The target was adenosylcobinamide kinase from Actinomycetes.

Target sequence: MSAPRRVLITGGVRSGKSTYAERLLWEAPTTYLATGPTRPDDDEWRARVAAHQQRRPSHWSSLESVDVPRALTEIHGPCLLDDVGSWLTSALEESGAWVSDTGEGPRRGDEEPSTPPPPSMPTWHQRYAARADAFVAAIAAFEHDLVIVTNEVGFGLVSPYQSGRLFTDELGRLNQRLARACDDVVLVVAGCPLVIKGEPKNPSGAS

Starting minibinder sequence: MSSSLSSLSSAEKQREQMYYWKEFLNEMQEKYSEKAVAIILKYGNDGGKGAEEMKKAFAALRKEINAENAEFEAEMDALF

Predicted structure:
Amino acid sequence: MSAPRRVLITGGVRSGKSTYAERLLWEAPTTYLATGPTRPDDDEWRARVAAHQQRRPSHWSSLESVDVPRALTEIHGPCLLDDVGSWLTSALEESGAWVSDTGEGPRRGDEEPSTPPPPSMPTWHQRYAARADAFVAAIAAFEHDLVIVTNEVGFGLVSPYQSGRLFTDELGRLNQRLARACDDVVLVVAGCPLVIKGEPKNPSGAS
Amino acid sequence: MSSSLSSLSSAEKQREQMYYWKEFLNEMQEKYSEKAVAIILKYGNDGGKGAEEMKKAFAALRKEINAENAEFEAEMDALF
């Protein structure tokens, strides 16, 4: 058996990056690992999910999990991880990024002062950092072919919101760590792959 | 009063603002990755001869991106 490879793929939502990722592992008994929150009330979201499922081969299996380190220990063949951005939103939420760890809003003067947080408790950022470290470590330790789909954060975009700036900064940092852990990095634009790092293999050997 | 988004708690606003931002990033990446690759392919394989034209093309692309970012800010100010 050839040595397993890790491939990081980025591109826009409708770029064909998921289709390209699927083709890399098409013939293999691949587990599709979905890492994002669901939006069952969103018709457009449901249509995209259905279209993706229809394109996948019947010999693949599917798993939904935000606990990627655990999921990867249970997967014993090639894996398609879709996607890093969705994992990040769940990781930030589970770490308590949107809860006011450093205090609530201003007192209105009709309540007792809020209890300060215990000084030894980990912050949400420390809880997130531990999750991100475990995520990258699990990817680096995975012993089968792994294709990872992520989003690009280039172009110098700056959110007007603190939460958007946080998401962008952390996604950028995470993508750099993943790119270092992967053998290949590919940008997909309009269905066309542009190889940025490495030499990814042809998915079928016929092209 | 505007929408129900303006009545959200601070934590709920931060979460919703992150999701609107994530969607905007995805759309911008889709739209402007094609333009960036086209610039690189047009000027990047000419032994450095197109370097000045490539810089001008990326500066123009930057202006488009900044304008879209400003429109996003204005739309979000109306929502929140």

All structures and outcomes here were computed, and none has been checked by experiment.

## Step 1: Lys22 to Leu

Changing Lys22 to Leu, in the binder's second helix, was predicted to be deleterious, so the starting design remained the parent sequence. Lysine had lain against target Gly85, Thr89 and Phe167, whereas leucine reached only Phe167. Binder Glu30 also lost contact with target Gly12. Lysine's long methylene chain can serve as a packing surface, and the shorter, branched leucine probably could not span the same patch.

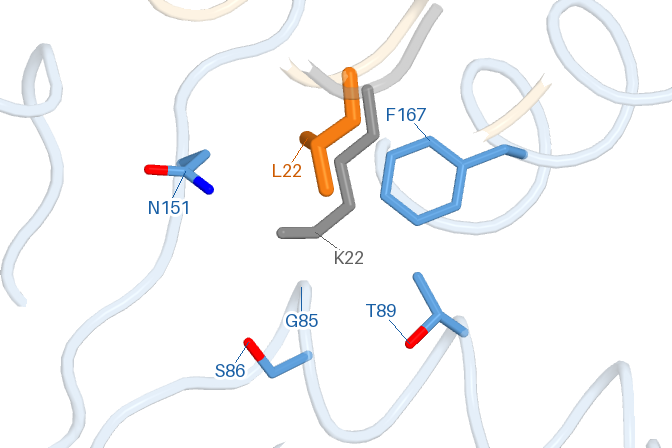
Binder Lys22 to Leu, with the old side chain gray, the new one orange, and target residues including Gly85, Thr89 and Phe167 blue. Here and below, any dashes link polar atoms that lie close in one sampled model; the text goes by what most predictions agree on, which may be fewer bonds.

## Step 2: Tyr19 to Trp

One turn earlier, Tyr19 to Trp was predicted to be neutral and was not kept. Tyrosine had touched target Thr89 and hydrogen-bonded to Glu93. The larger indole rested against target Arg39 instead, apparently an even trade.

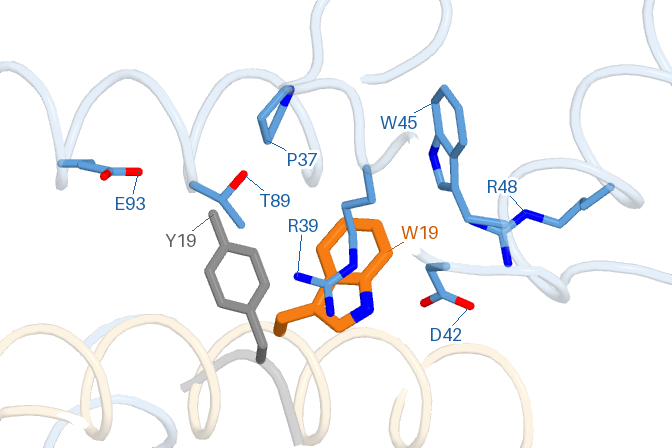
Binder Tyr19 to Trp, with target Arg39, Thr89 and Glu93.

## Step 3: Arg15 to Trp

The prediction for Arg15 to Trp, in the same helix, was also neutral, and arginine stayed. Tryptophan preserved the packing against target Glu93 and Trp98 and added Pro37 and Arg39, but the salt bridge to Glu93 became a hydrogen bond. Binder Glu16 gained a salt bridge to target Arg39, while binder Tyr19 lost its packing against target Thr89. The gains and losses may have cancelled.

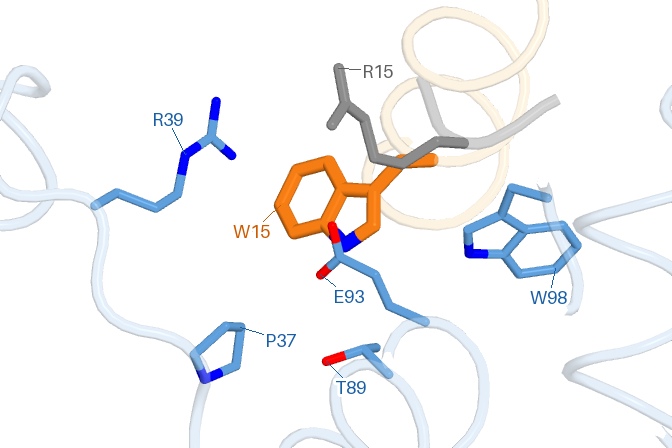
Binder Arg15 to Trp, with target Pro37, Arg39, Glu93 and Trp98.

## Step 4: Phe72 to Met

In the binder's third helix, Phe72 to Met was predicted to be neutral, leaving the parent sequence unchanged. The ring had rested on target Pro160, while methionine found no lasting partner. Binder Trp21 also lost its hydrogen bond to the backbone of target Gly164. However, binder Met76 now touched Pro160, which may have compensated.

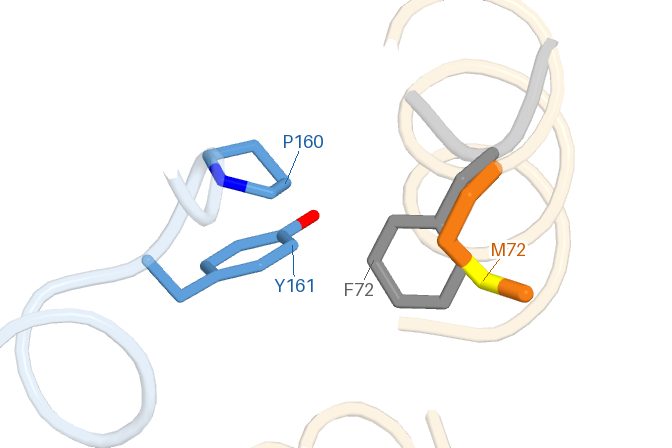
Binder Phe72 to Met, with target Pro160 and Tyr161.

## Step 5: Gln14 to Tyr

Gln14 to Tyr, early in the second helix, was predicted to be strongly deleterious and was discarded. Glutamine had sat against target Trp98 and shared a backbone hydrogen bond with target Ser163. The variant could not be placed reliably on the target. A rigid aromatic ring may have been too bulky for this spot.

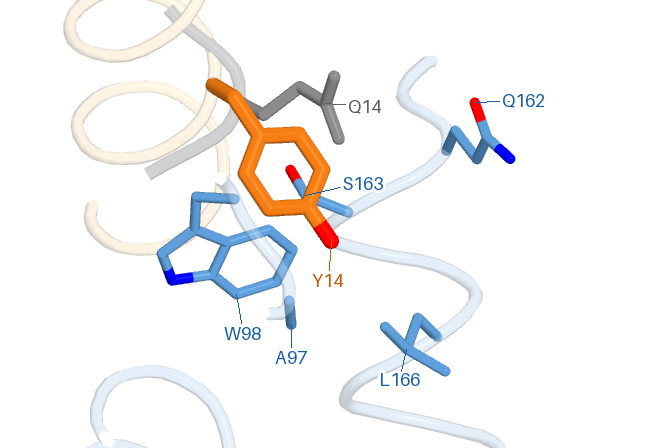
Binder Gln14 to Tyr, laid onto the parent's pose, with target Trp98, Gln162 and Ser163.

## Step 6: Phe72 to Ile

Phe72 to Ile came out as deleterious in the prediction, so phenylalanine remained. The parent's ring had met target Pro160, but the variant had no dependable binding geometry. Losing that ring was an insufficient explanation, since methionine had been tolerated. Isoleucine branches close to the backbone and perhaps fitted this helical site less well.

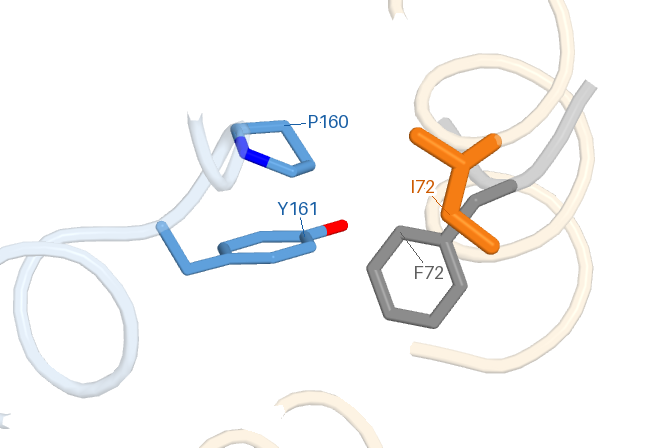
Binder Phe72 to Ile, with target Pro160 and Tyr161.

## Step 7: Glu30 to Asn

Back in the second helix, Glu30 to Asn was predicted to be neutral and was not adopted. Glutamate had contacted Gly12 and Arg14 in a target loop, forming a salt bridge with the arginine. Asparagine kept the Gly12 contact and hydrogen-bonded to the backbone of target Val13, and binder Gln29 also reached Gly12. The salt bridge therefore seemed replaceable.

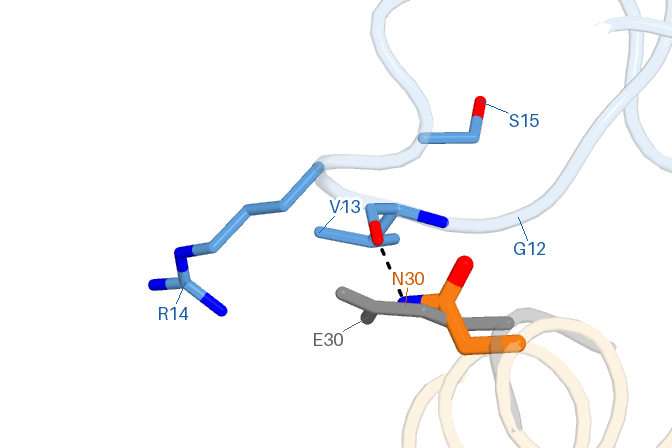
Binder Glu30 to Asn, with target Gly12, Val13 and Arg14.

## Step 8: Arg62 to Gln

A neutral outcome was predicted for Arg62 to Gln, in the third helix, and the parent sequence stood. Both residues hydrogen-bonded to the backbone of target Phe155. A backbone carbonyl can accept a bond from an amide as well as from a guanidinium group, so the charge was probably dispensable.

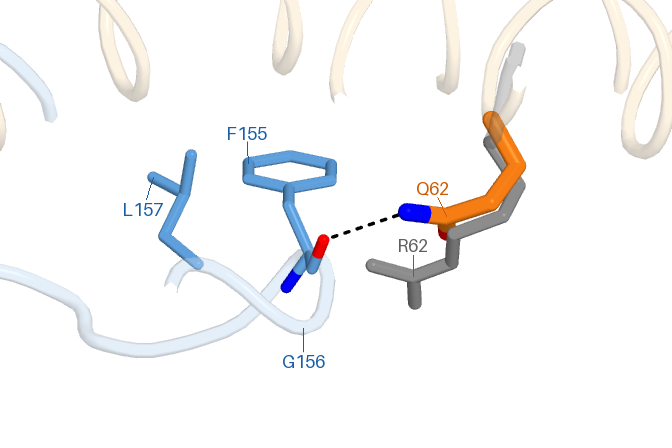
Binder Arg62 to Gln, with target Phe155, Gly156 and Leu157.

## Step 9: Phe80 to Tyr

At the binder's C-terminus, Phe80 to Tyr was predicted to be deleterious and was dropped. Either ring only grazed target Tyr161, and elsewhere binder Gln29 gained contact with target Gly12. These contacts did not explain the result.

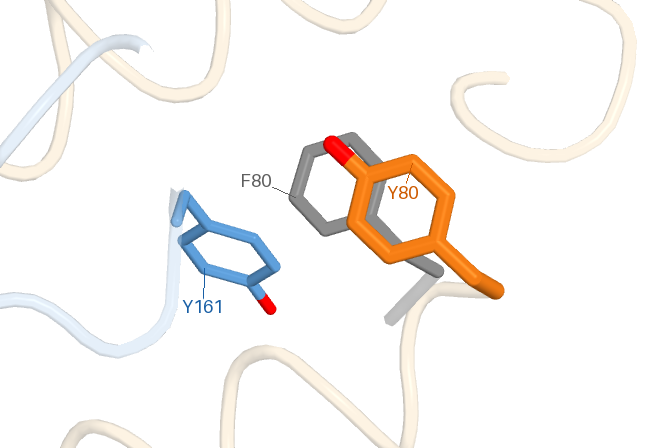
Binder Phe80 to Tyr, with target Tyr161.

## Step 10: Tyr32 to Phe

Tyr32 to Phe, in the second helix, was predicted to be beneficial and entered the parent sequence. Both rings lay against target Phe155, so the partner itself was unchanged. Burying a hydroxyl without a hydrogen bond is costly, and removing it may have suited this nonpolar contact.

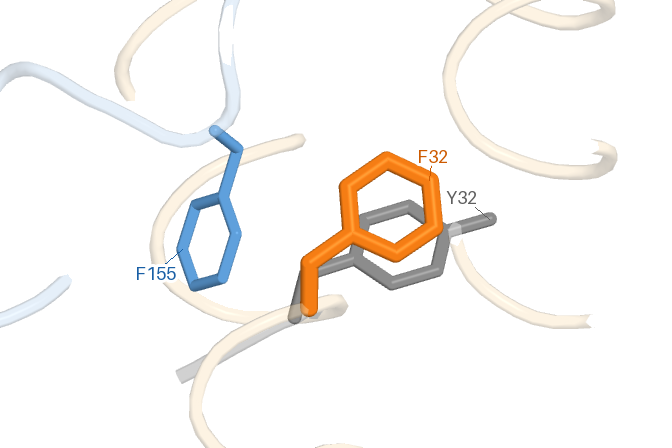
Binder Tyr32 to Phe, with target Phe155.

## Step 11: Gln29 to Arg

On the new parent sequence, Gln29 to Arg, a turn before binder Phe32, was predicted to be deleterious and was rejected. Glutamine had touched target Glu152. Arginine kept that contact, hydrogen-bonded to the Glu152 backbone and reached target Asn151. The cost of confining a long, charged side chain may have outweighed these additions.

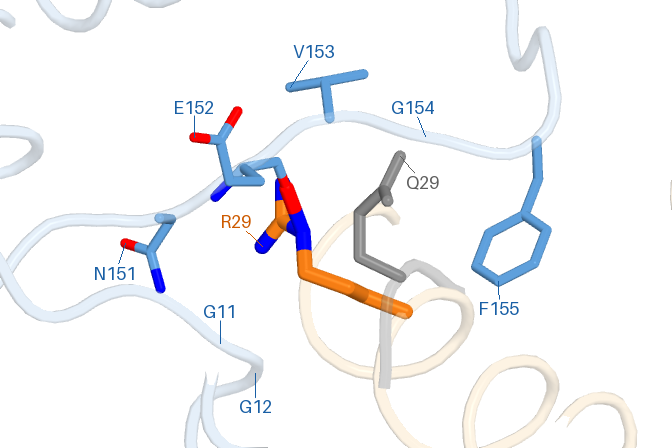
Binder Gln29 to Arg, with target Gly12, Asn151 and Glu152.

## Step 12: Phe32 to Arg

For Phe32 to Arg, the predicted effect was strongly deleterious, and phenylalanine was retained. Its ring had leaned on target Phe155, whereas the variant gave no trustworthy complex. Phenylalanine, tyrosine and arginine thus fared progressively worse as polarity rose, suggesting that this site preferred a nonpolar partner.

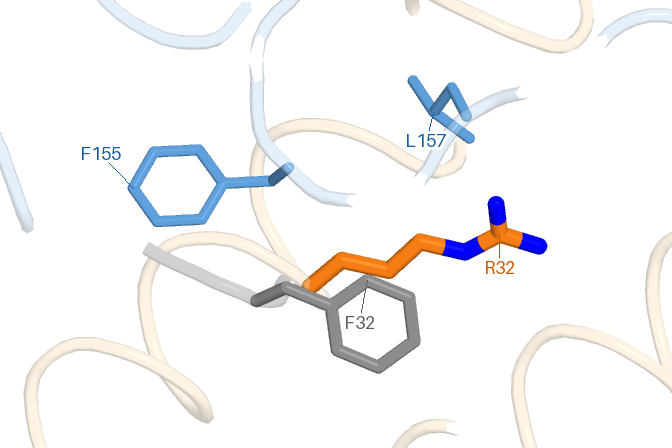
Binder Phe32 to Arg, with target Phe155 and Leu157.

## Step 13: Asn26 to Gly

Midway along the second helix, Asn26 to Gly was predicted to be beneficial and was carried forward with Phe32. Asparagine had touched target Val13 and hydrogen-bonded to Asn151. Glycine instead formed a hydrogen bond between its own backbone and that of Val13. Binder Glu30 lost a hydrogen bond to the backbone of target Arg14, but gained one to the backbone of Ala190 and came against Ser15. Glycine usually destabilizes helices, yet here the absent side chain may have let the target loop come closer.

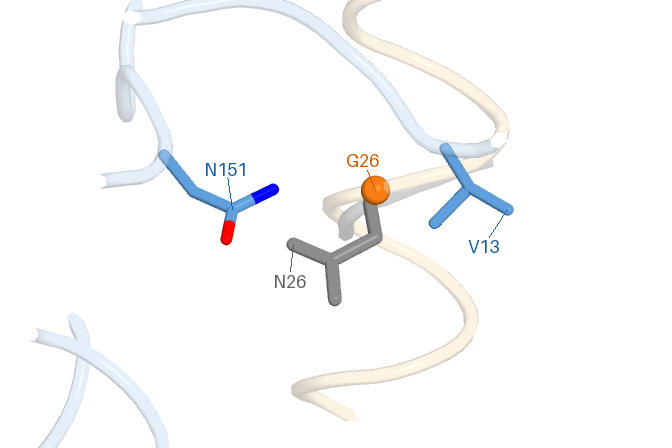
Binder Asn26 to Gly, with target Val13 and Asn151.

## Step 14: Lys22 to Asp

Lys22 to Asp was predicted to be strongly deleterious and went no further. Lysine had spanned target Gly85, Thr89 and Phe167, while the variant's placement was too uncertain to assign contacts. As with leucine, lost reach was a plausible cause, perhaps worsened by a negative charge beside the aromatic Phe167.

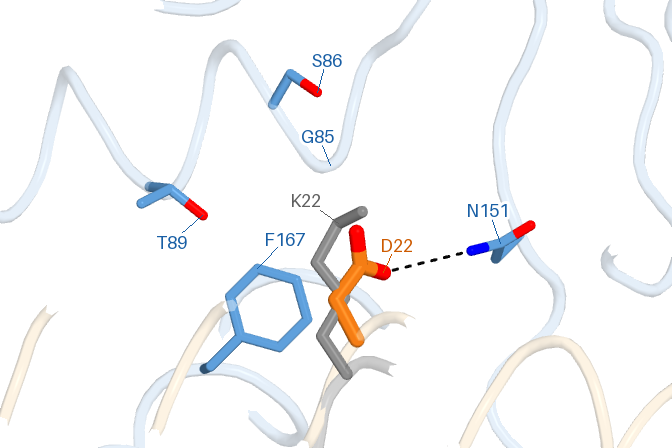
Binder Lys22 to Asp, with target Gly85, Thr89 and Phe167.

## Step 15: Gln29 to Thr

The edit Gln29 to Thr was predicted to be beneficial and joined the parent sequence. Threonine retained glutamine's contact with target Glu152, hydrogen-bonded to its backbone and also nestled against target Gly12. Binder Trp21 gained contact with target Pro160. Arginine had bonded to the same backbone yet fared worse, so the benefit more likely came from threonine's compact, uncharged side chain.

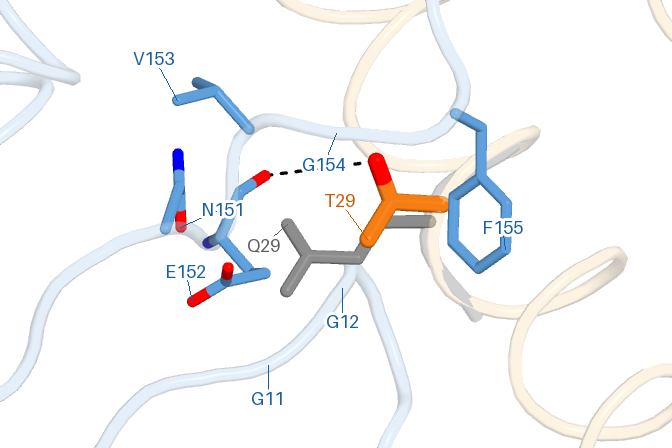
Binder Gln29 to Thr, with target Gly12, Asn151 and Glu152.

## The resulting design

The best design combined Asn26 to Gly, Gln29 to Thr and Tyr32 to Phe. Its interface was confidently modelled and predicted to be far better than the starting one.

Final sequence: MSSSLSSLSSAEKQREQMYYWKEFLGEMTEKFSEKAVAIILKYGNDGGKGAEEMKKAFAALRKEINAENAEFEAEMDALF

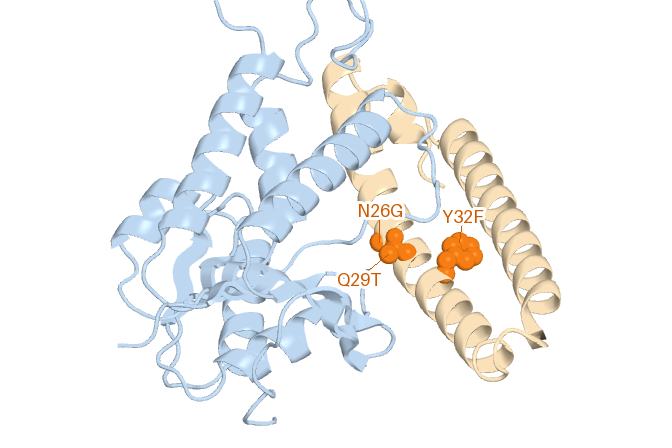
The whole final complex, with the target pale blue, the binder pale orange and the side chains that differ from the start as orange spheres.

The predictions favored an interface carried mainly by the binder's second helix. Binder Met18 lay among target Thr89, Trp98, Ser163 and Phe167, and binder Trp21 covered the target loop from Leu157 to Pro160. Binder Leu25 and Met28, with Ile65 and Asn69 from the third helix, gathered around target Leu157. These binder positions were never edited, so their importance was inferred from contacts alone.

Among the edited binder positions, the predictions favored a long lysine at 22, glycine at 26 beside target Val13, a small threonine at 29 between target Gly12 and Glu152, and a nonpolar ring at 32 against target Phe155. Positions 15, 19, 30 and 62 tolerated the alternatives tried, and 72 accepted phenylalanine or methionine. The predictions argued against tyrosine at 14 or 80, the shorter leucine or aspartate at 22, arginine at 29 or 32, and isoleucine at 72.